Interviewer: The target is a DUF1659 domain-containing protein from Lactobacillus: MAFEKLSQSVQFNYVNEGKYGKNGKTREYKNVKFDAGADQLLTVGGALSNLMGDELGKATLITKHAIKKD

The starting nanobody is: QVQLVESGGGLVQPGGSLRLSCAASGSDFRNSIMGWYRQAPGKQRELVAHIVGDLMILYADSVKGRFTISRDNAKNTVYLQMNSLKPEDTAVYYCNEIQLPFGPGSYSGKGSKVSWGQGTQVTVSS

Predicted starting complex, target first:
């Protein structure tokens, strides 16, 4: 039994209680390369935080797999 | 100094296509987030698309499937191919660059640098 990656996305959650409430604002980037590193993704999330003026709270990597019979 | 020059805007009928270009100079083009934003009269500027090196691409939901962002590293140019254009796509389109800082863990945003182009008008009208 094997997993085959089909797609990958990253969700960045931005914190600003006055603007978004306590749950924040989540932005999802799709078509993330399968070999993307956590440091690369966090660096991008931080640069977007600077542009928007909102603090990056957390980042979540989402990977979709097919389950293949061997 | 980073300079961004947009071109390719114009008047087009609904269902038509346009290709926007953004030529960047003075940029570490491969270590940046390049993007397109748009602003219609009386509205806030909104994200249309990002391309982050060869790492990932993002589209706004309103343009997904119709617009394609791409880059040519040899020409330091980012493109936005806009197909199936609608009147609600009418706006000034801005190219944007976010220079990423060196090193891991810069998620606070410190060290990133933002540049904007002057914009190019896109009008979709019957």
């Amino acid at each position: 039994m094997a997993f085959e990656k089909l797609s990958q996305s990253v969700q960045f959650n931005y914190v600003n209680e006055g603007k978004y409430g306590k749950n924040g604002k989540t932005r999802e980037y799709k078509n993330v390369k399968f070999d993307a590193g956590a440091d690369q993704l966090l660096t991008v999330g931080g640069a977007l935080s600077n542009l928007m003026g909102d603090e990056l709270g957390k980042a979540t990597l989402i990977t979709k797999h097919a389950i293949k019979k061997d | 100094q980073v300079q961004l020059v947009e071109s390719g805007g114009g008047l087009v009928q609904p269902g038509g296509s346009l290709r926007l270009s953004c030529a960047a100079s003075g940029s570490d083009f491969r270590n940046s987030i390049m993007g397109w934003y748009r602003q219609a009269p009386g509205k806030q500027r909104e994200l249309v698309a990002h391309i982050v090196g060869d790492l990932m691409i993002l589209y706004a939901d309103s343009v997904k499937g119709r617009f394609t962002i791409s880059r040519d590293n040899a020409k330091n140019t980012v493109y936005l191919q806009m197909n199936s254009l609608k009147p609600e796509d009418t706006a000034v389109y801005y190219c944007n660059e976010i220079q990423l800082p060196f090193g891991p863990g810069s998620y606070s945003g410190k060290g990133s640098k933002v540049s904007w182009g002057q914009g190019t008008q896109v009008t979709v009208s019957s």

Designer: Every structure and every effect on binding here is computed, a judgment of a predicted interface rather than a measurement.

Interviewer: Do H50→Y, L55→H, L58→W and G103→M make this nanobody a better binder?

Designer: No, a far worse one, by prediction. In binder loop CDR2, H50 originally hydrogen-bonds to target Y29, L58 lies against the same ring, and L55 touches target A36 and Q40. The mutant has no reliable placement, perhaps because bulkier rings crowd this patch.

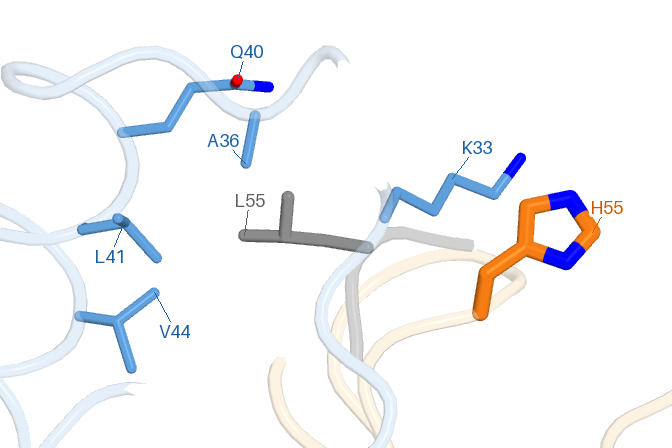
L55→H near target K33, A36 and Q40, with the mutant overlaid on the earlier pose, the old side chain gray, the new orange and target residues blue. In every panel, a dashed line is a polar contact in that particular model; the text follows the consensus of the predictions, so the two can differ.

Interviewer: Say what P101→I with Y107→W does to the interaction.

Designer: Nothing notable; the predicted interaction holds. In CDR3, tryptophan covers target L42 as tyrosine does, while isoleucine loses most of proline's contact with target T43. The start remains the running best.

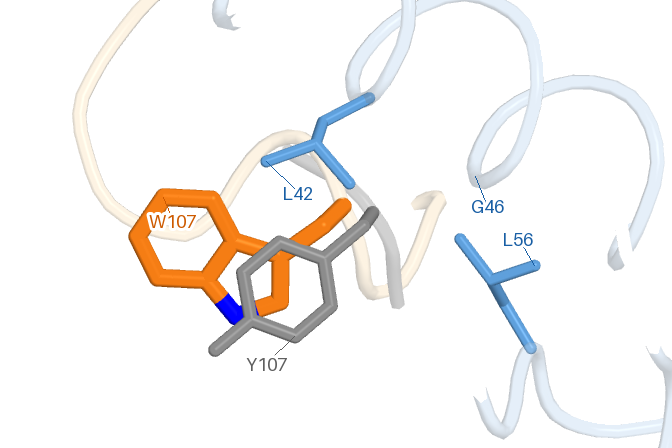
Y107→W beside target L42, G46 and L56.

Interviewer: Is the mutant with I98→P, G105→S, S108→E and S112→N predicted to improve on the running best?

Designer: No, a large step backward, with no dependable pose. Binder I98 and S112 normally meet a target helix at A47, N50 and L51. Proline may distort the base of CDR3, though no swap is tested alone.

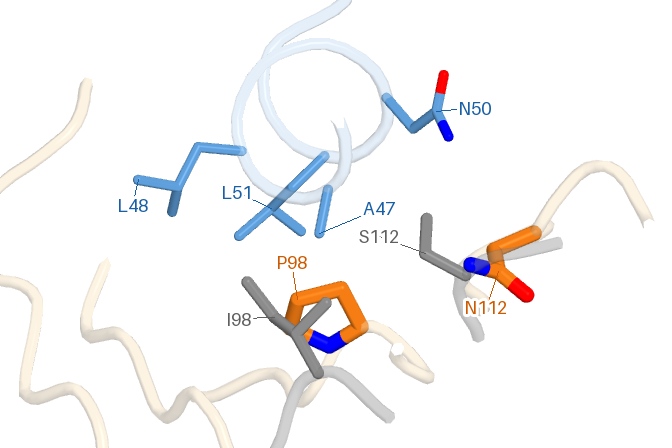
I98→P and S112→N near target A47, N50 and L51.

Interviewer: Do I33→R, I98→K, P104→Y and Y107→Q push affinity up or down?

Designer: Far down, in the prediction. The two binder isoleucines rest on target V44, L48 and L51, and the mutant cannot be placed with confidence. Charged side chains probably suit that oily surface poorly, since burying them means stripping away water.

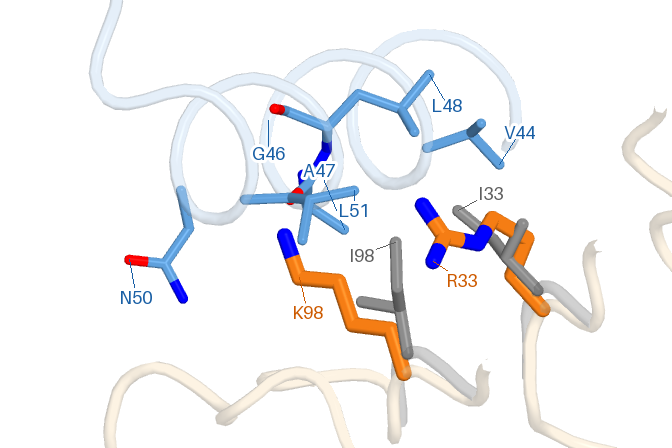
I33→R and I98→K overlaid on the earlier pose, near target V44, L48 and L51.

Interviewer: Does L58→S with S112→G make a better binder?

Designer: No, it is predicted to be worse. Binder S58 trades leucine's packing against target E28 for a hydrogen bond to its backbone. G112 bonds to target N50 through its own backbone but gives up target A47. The lost packing may outweigh the gains.

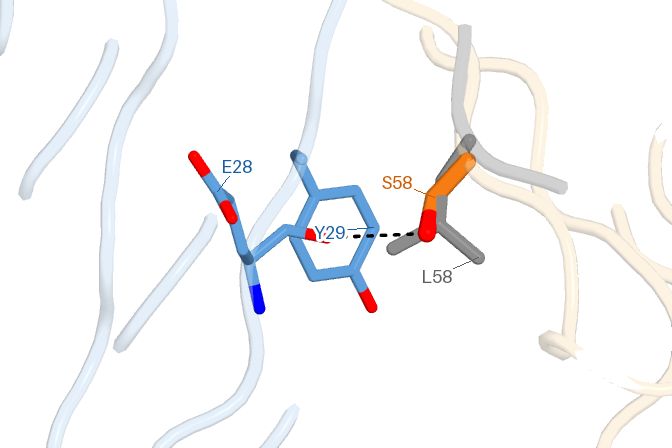
L58→S beside target E28 and Y29.

Interviewer: What do M56→W and I57→T do to the interaction?

Designer: They tighten it, as modelled, giving a new running best. Binder I57 only grazes the target, whereas T57 makes a backbone-to-backbone hydrogen bond with target K30. Threonine favors extended backbones, which may help it pair with that strand. Binder W56 gains target A36 but loses V10 and F12. Either swap could be responsible.

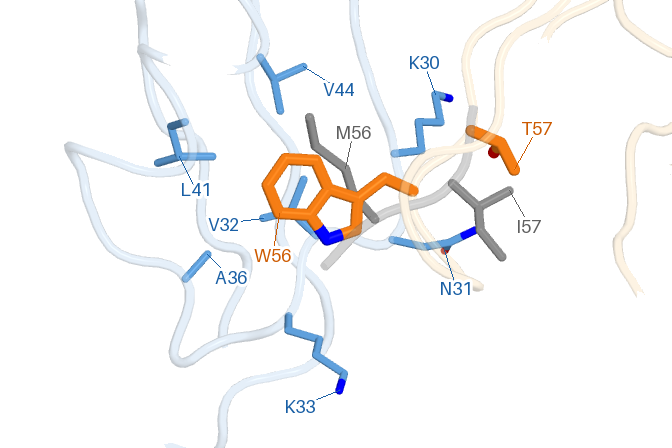
M56→W and I57→T near target K30, V32, A36 and L41.

Interviewer: Is V52→L with W56→M expected to be an improvement?

Designer: No, a step backward. Binder V52 sits against target Y29 and V44, while leucine only brushes V44, suggesting that the longer side chain fits poorly. Methionine also gives up tryptophan's contacts with target A36 and L41.

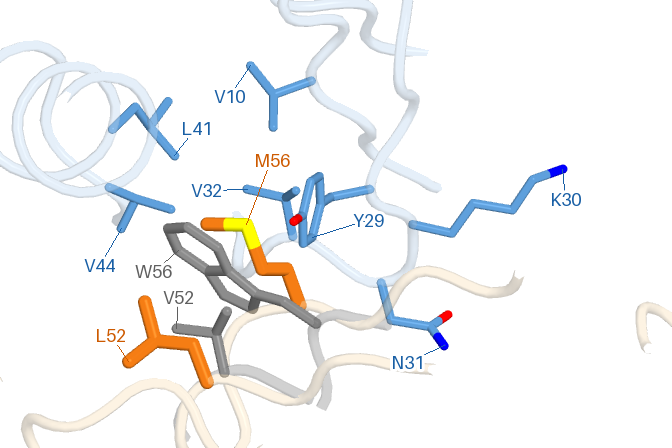
V52→L and W56→M near target Y29, V32 and V44.

Interviewer: Which way does L55→I with W56→M push affinity?

Designer: Up, by prediction, and this becomes the running best. Binder I55 keeps a backbone hydrogen bond to target N31 and shifts its packing from target K33 to N31. Binder M56 touches less than tryptophan does, retaining target Y29 and V32. The previous mutant also has methionine, so the accompanying swap seems to matter; isoleucine, branched near the backbone, may steady this stretch.

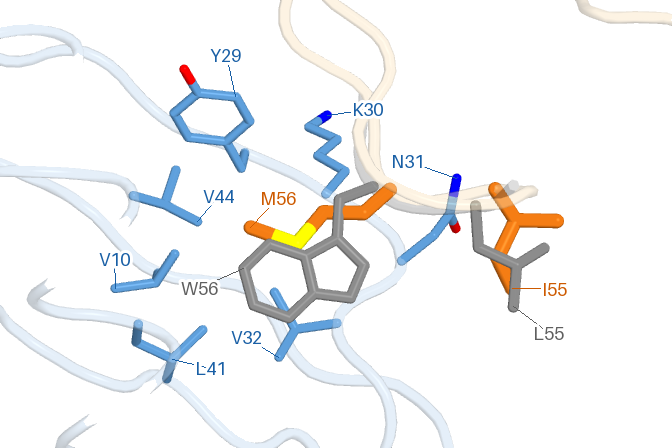
L55→I and W56→M near target Y29, N31 and V32.

Interviewer: Do I55→S, I98→S, Y107→W and S112→I make a better binder?

Designer: No, a worse one, as computed. The new serines lose most of the packing against target N31 and L51. Binder Y107 now hydrogen-bonds to target D39, a bond tryptophan drops, and binder I112 loses the bond to target N50.

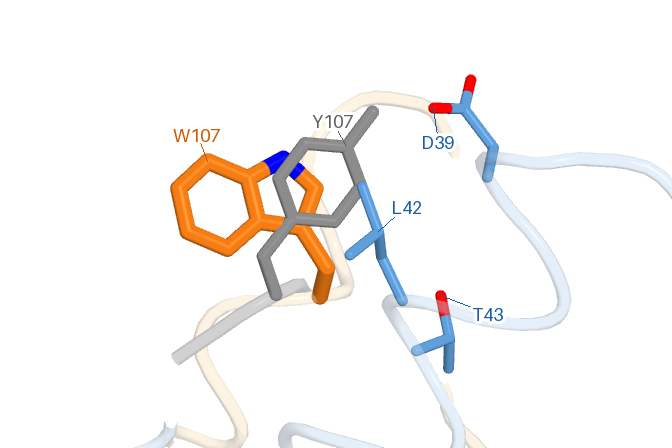
Y107→W beside target D39, L42 and T43.

Interviewer: Say what L58→A with Y107→L does to the interaction.

Designer: It greatly loosens the predicted interaction. Binder L58 spans target R27, E28 and Y29, but alanine reaches only Y29. Binder L107 has no hydroxyl to offer target D39 and also loses target L42, so two separate patches are thinned together.

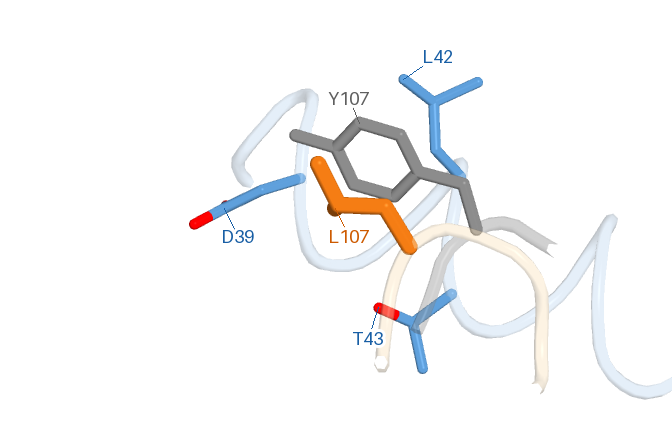
Y107→L beside target D39, L42 and T43.

Interviewer: Is H50→V with T57→S predicted to beat the running best?

Designer: No, it falls far behind, without a trustworthy pose. Valine cannot reproduce the side-chain hydrogen bond from binder H50 to target Y29. Serine lacks threonine's branching and may support the pairing with target K30 less well.

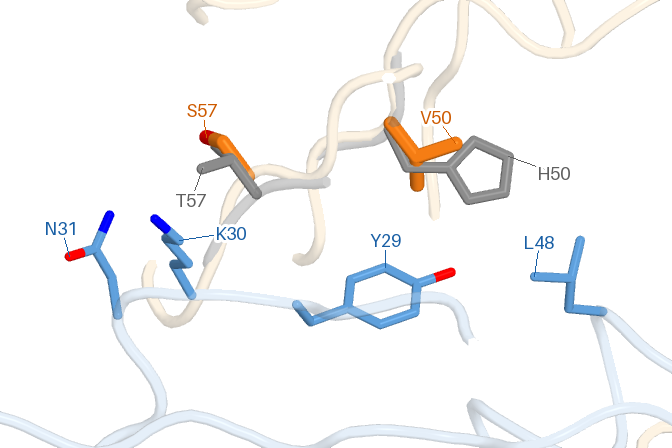
H50→V and T57→S overlaid on the earlier pose, near target Y29, K30 and L48.

Interviewer: Do I33→F, I55→L, T57→E and S106→Y move affinity up or down?

Designer: Sharply down, in the prediction. Binder L55 leaves target N31 for K33 and A36, and binder Y106 hydrogen-bonds to target D39 instead of T43. Binder F33 and E57 both add contacts, so touching more of the target is evidently not enough.

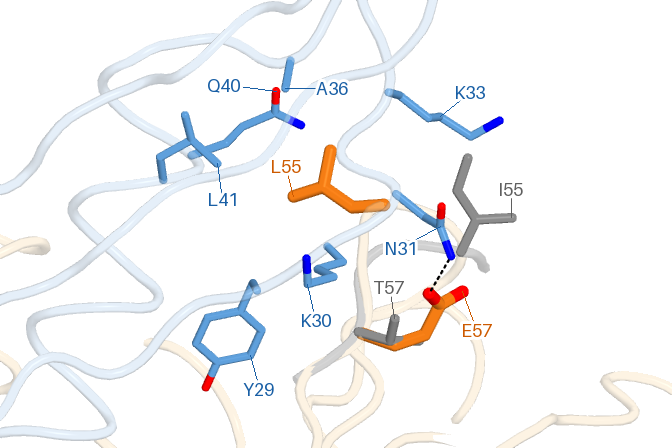
I55→L and T57→E near target K30, N31 and K33, with the old binder overlaid on the new pose.

Interviewer: Do just I55→L and S106→Y make a better binder?

Designer: No, again a far worse one by prediction. The same shifts appear: binder L55 toward target K33, and binder Y106 toward target D39. This pair suffices for a large loss, possibly by changing how the binder sits, but their shares are unresolved.

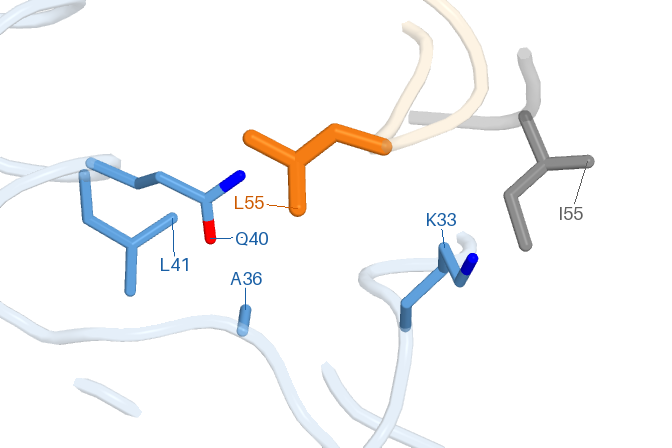
I55→L near target K33, A36 and Q40, with the old binder overlaid on the new pose.

Interviewer: What does I33→L with Y107→H do to the interaction?

Designer: It loosens it greatly, as modelled. Binder residue 33, in CDR1, moves from target V44 to L48, while histidine keeps tyrosine's contacts with target D39 and L42. The contacts don't explain so large a drop.

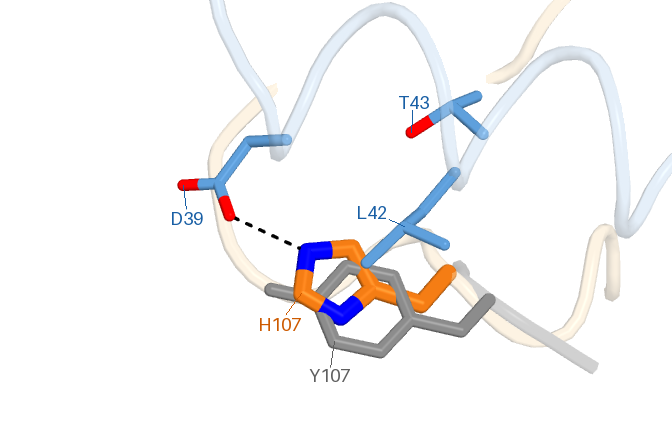
Y107→H beside target D39, L42 and T43.

Interviewer: Is P101→S with Y107→N a predicted improvement?

Designer: No, a step backward. Binder N107 still touches target L42 but loses the hydrogen bond to target D39, probably for lack of reach. Binder S101 hardly meets target T43, where proline rests.

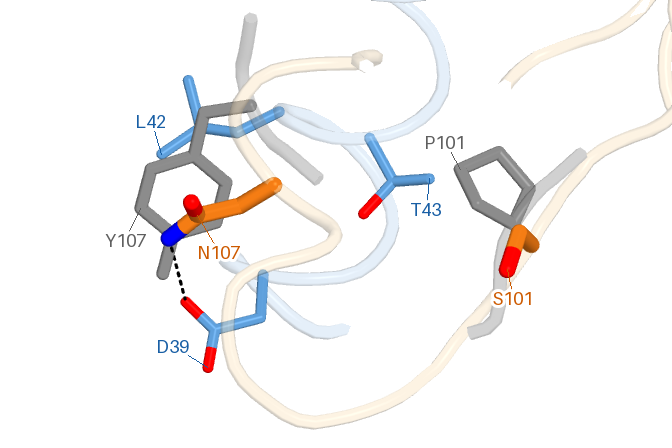
P101→S and Y107→N near target D39, L42 and T43.

Interviewer: In your view, does I33→R with Y107→L raise or lower affinity?

Designer: It lowers predicted affinity steeply, and no credible pose emerges. Arginine puts a charge where isoleucine meets target V44, and leucine removes the hydroxyl that bonds to target D39. Either could contribute.

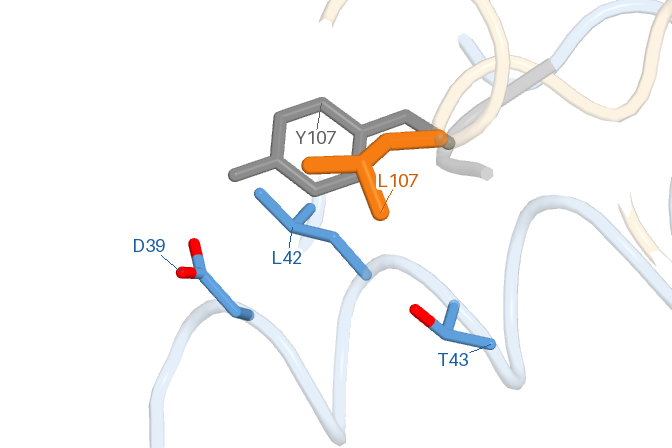
Y107→L with target D39, L42 and T43.

Interviewer: Do I33→M, I55→L, T57→I and Q99→E make a better binder?

Designer: No, a worse one is expected. Binder M33 keeps target V44, the backbone bonds to target K30 and N31 survive, and binder E99 makes no lasting contact. The visible losses are modest: binder L55 doesn't pack against target N31, and binder L100 leaves target V44.

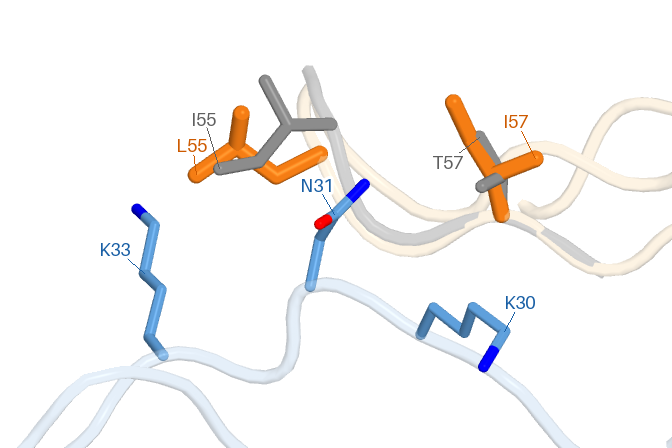
I55→L and T57→I near target K30, N31 and K33.

Interviewer: Say what I55→L with L58→S does to the interaction.

Designer: It loosens the modelled interaction a great deal. Binder L55 again abandons target N31 for K33, A36 and Q40. Binder S58 bonds to the backbone of target E28 but stops packing against it and target R27. Binder S106 also loses its bond to target T43.

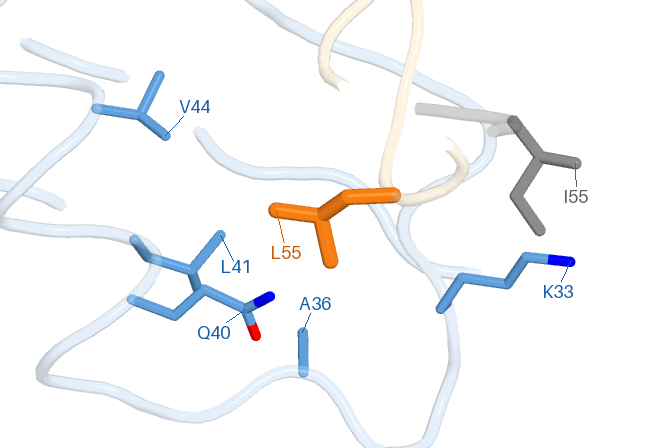
I55→L near target K33, A36 and Q40, with the old binder superimposed on the new pose.

Interviewer: Is the mutant with L58→F, I98→V, P101→N and F102→Y predicted to improve on the running best?

Designer: Yes, an improvement, and all four swaps are kept. Binder F58 loses target E28 but lies against R27 and Y29, plausible partners for an aromatic ring. Binder V98 stays hydrophobic and touches target A47 as well as L51. Binder N101 largely lets go of target T43, while Y102 settles against target Q40 and T43, where phenylalanine has no steady contact. No single swap can take the credit.

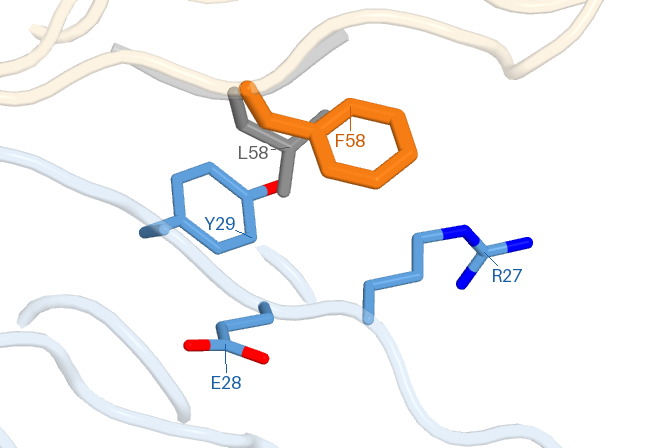
L58→F beside target R27, E28 and Y29.

Interviewer: Which design is best overall?

Designer: That one, predicted to bind far better than the start, with a confidently modelled interface. It carries L55→I, I57→T, L58→F, I98→V, P101→N and F102→Y.

Its sequence is: QVQLVESGGGLVQPGGSLRLSCAASGSDFRNSIMGWYRQAPGKQRELVAHIVGDIMTFYADSVKGRFTISRDNAKNTVYLQMNSLKPEDTAVYYCNEVQLNYGPGSYSGKGSKVSWGQGTQVTVSS

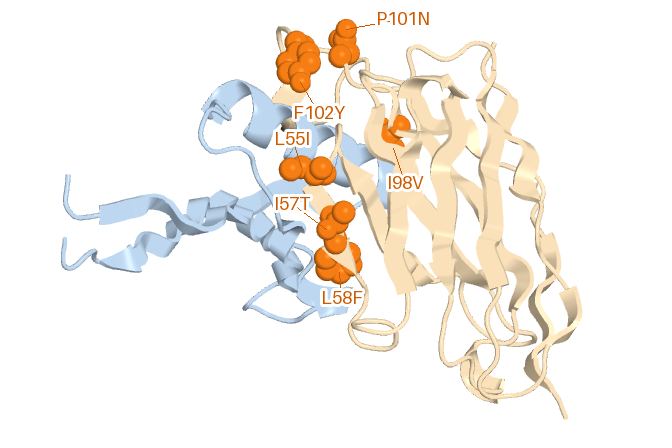
The whole final complex, with the target pale blue, the binder pale orange and side chains that differ from the start as orange spheres.

Interviewer: What does this target want from a binder?

Designer: The predictions favor a grip on two surfaces. Along the target's strand and loop from R27 to V32, they favor binder H50 hydrogen-bonding to target Y29, with compact V52, M56 and a large hydrophobic residue at binder position 58 around that ring. The branched binder residues I55 and T57 supply backbone bonds to target N31 and K30.

On the target helix, they favor aliphatic side chains at binder positions 33, 98, 100 and 114, covering target V44, A47, L48 and L51. Binder Y102 adds packing, and the hydroxyl-bearing Y107, S106 and S112 hydrogen-bond to target D39, T43 and N50 respectively.

In the binder, they disfavor positive charge at 33 or 98, small side chains at 58, replacing H50, returning to leucine at 55, and replacing Y107 once it bonds to target D39. Every mutant combines swaps, so these preferences for individual positions remain inferences.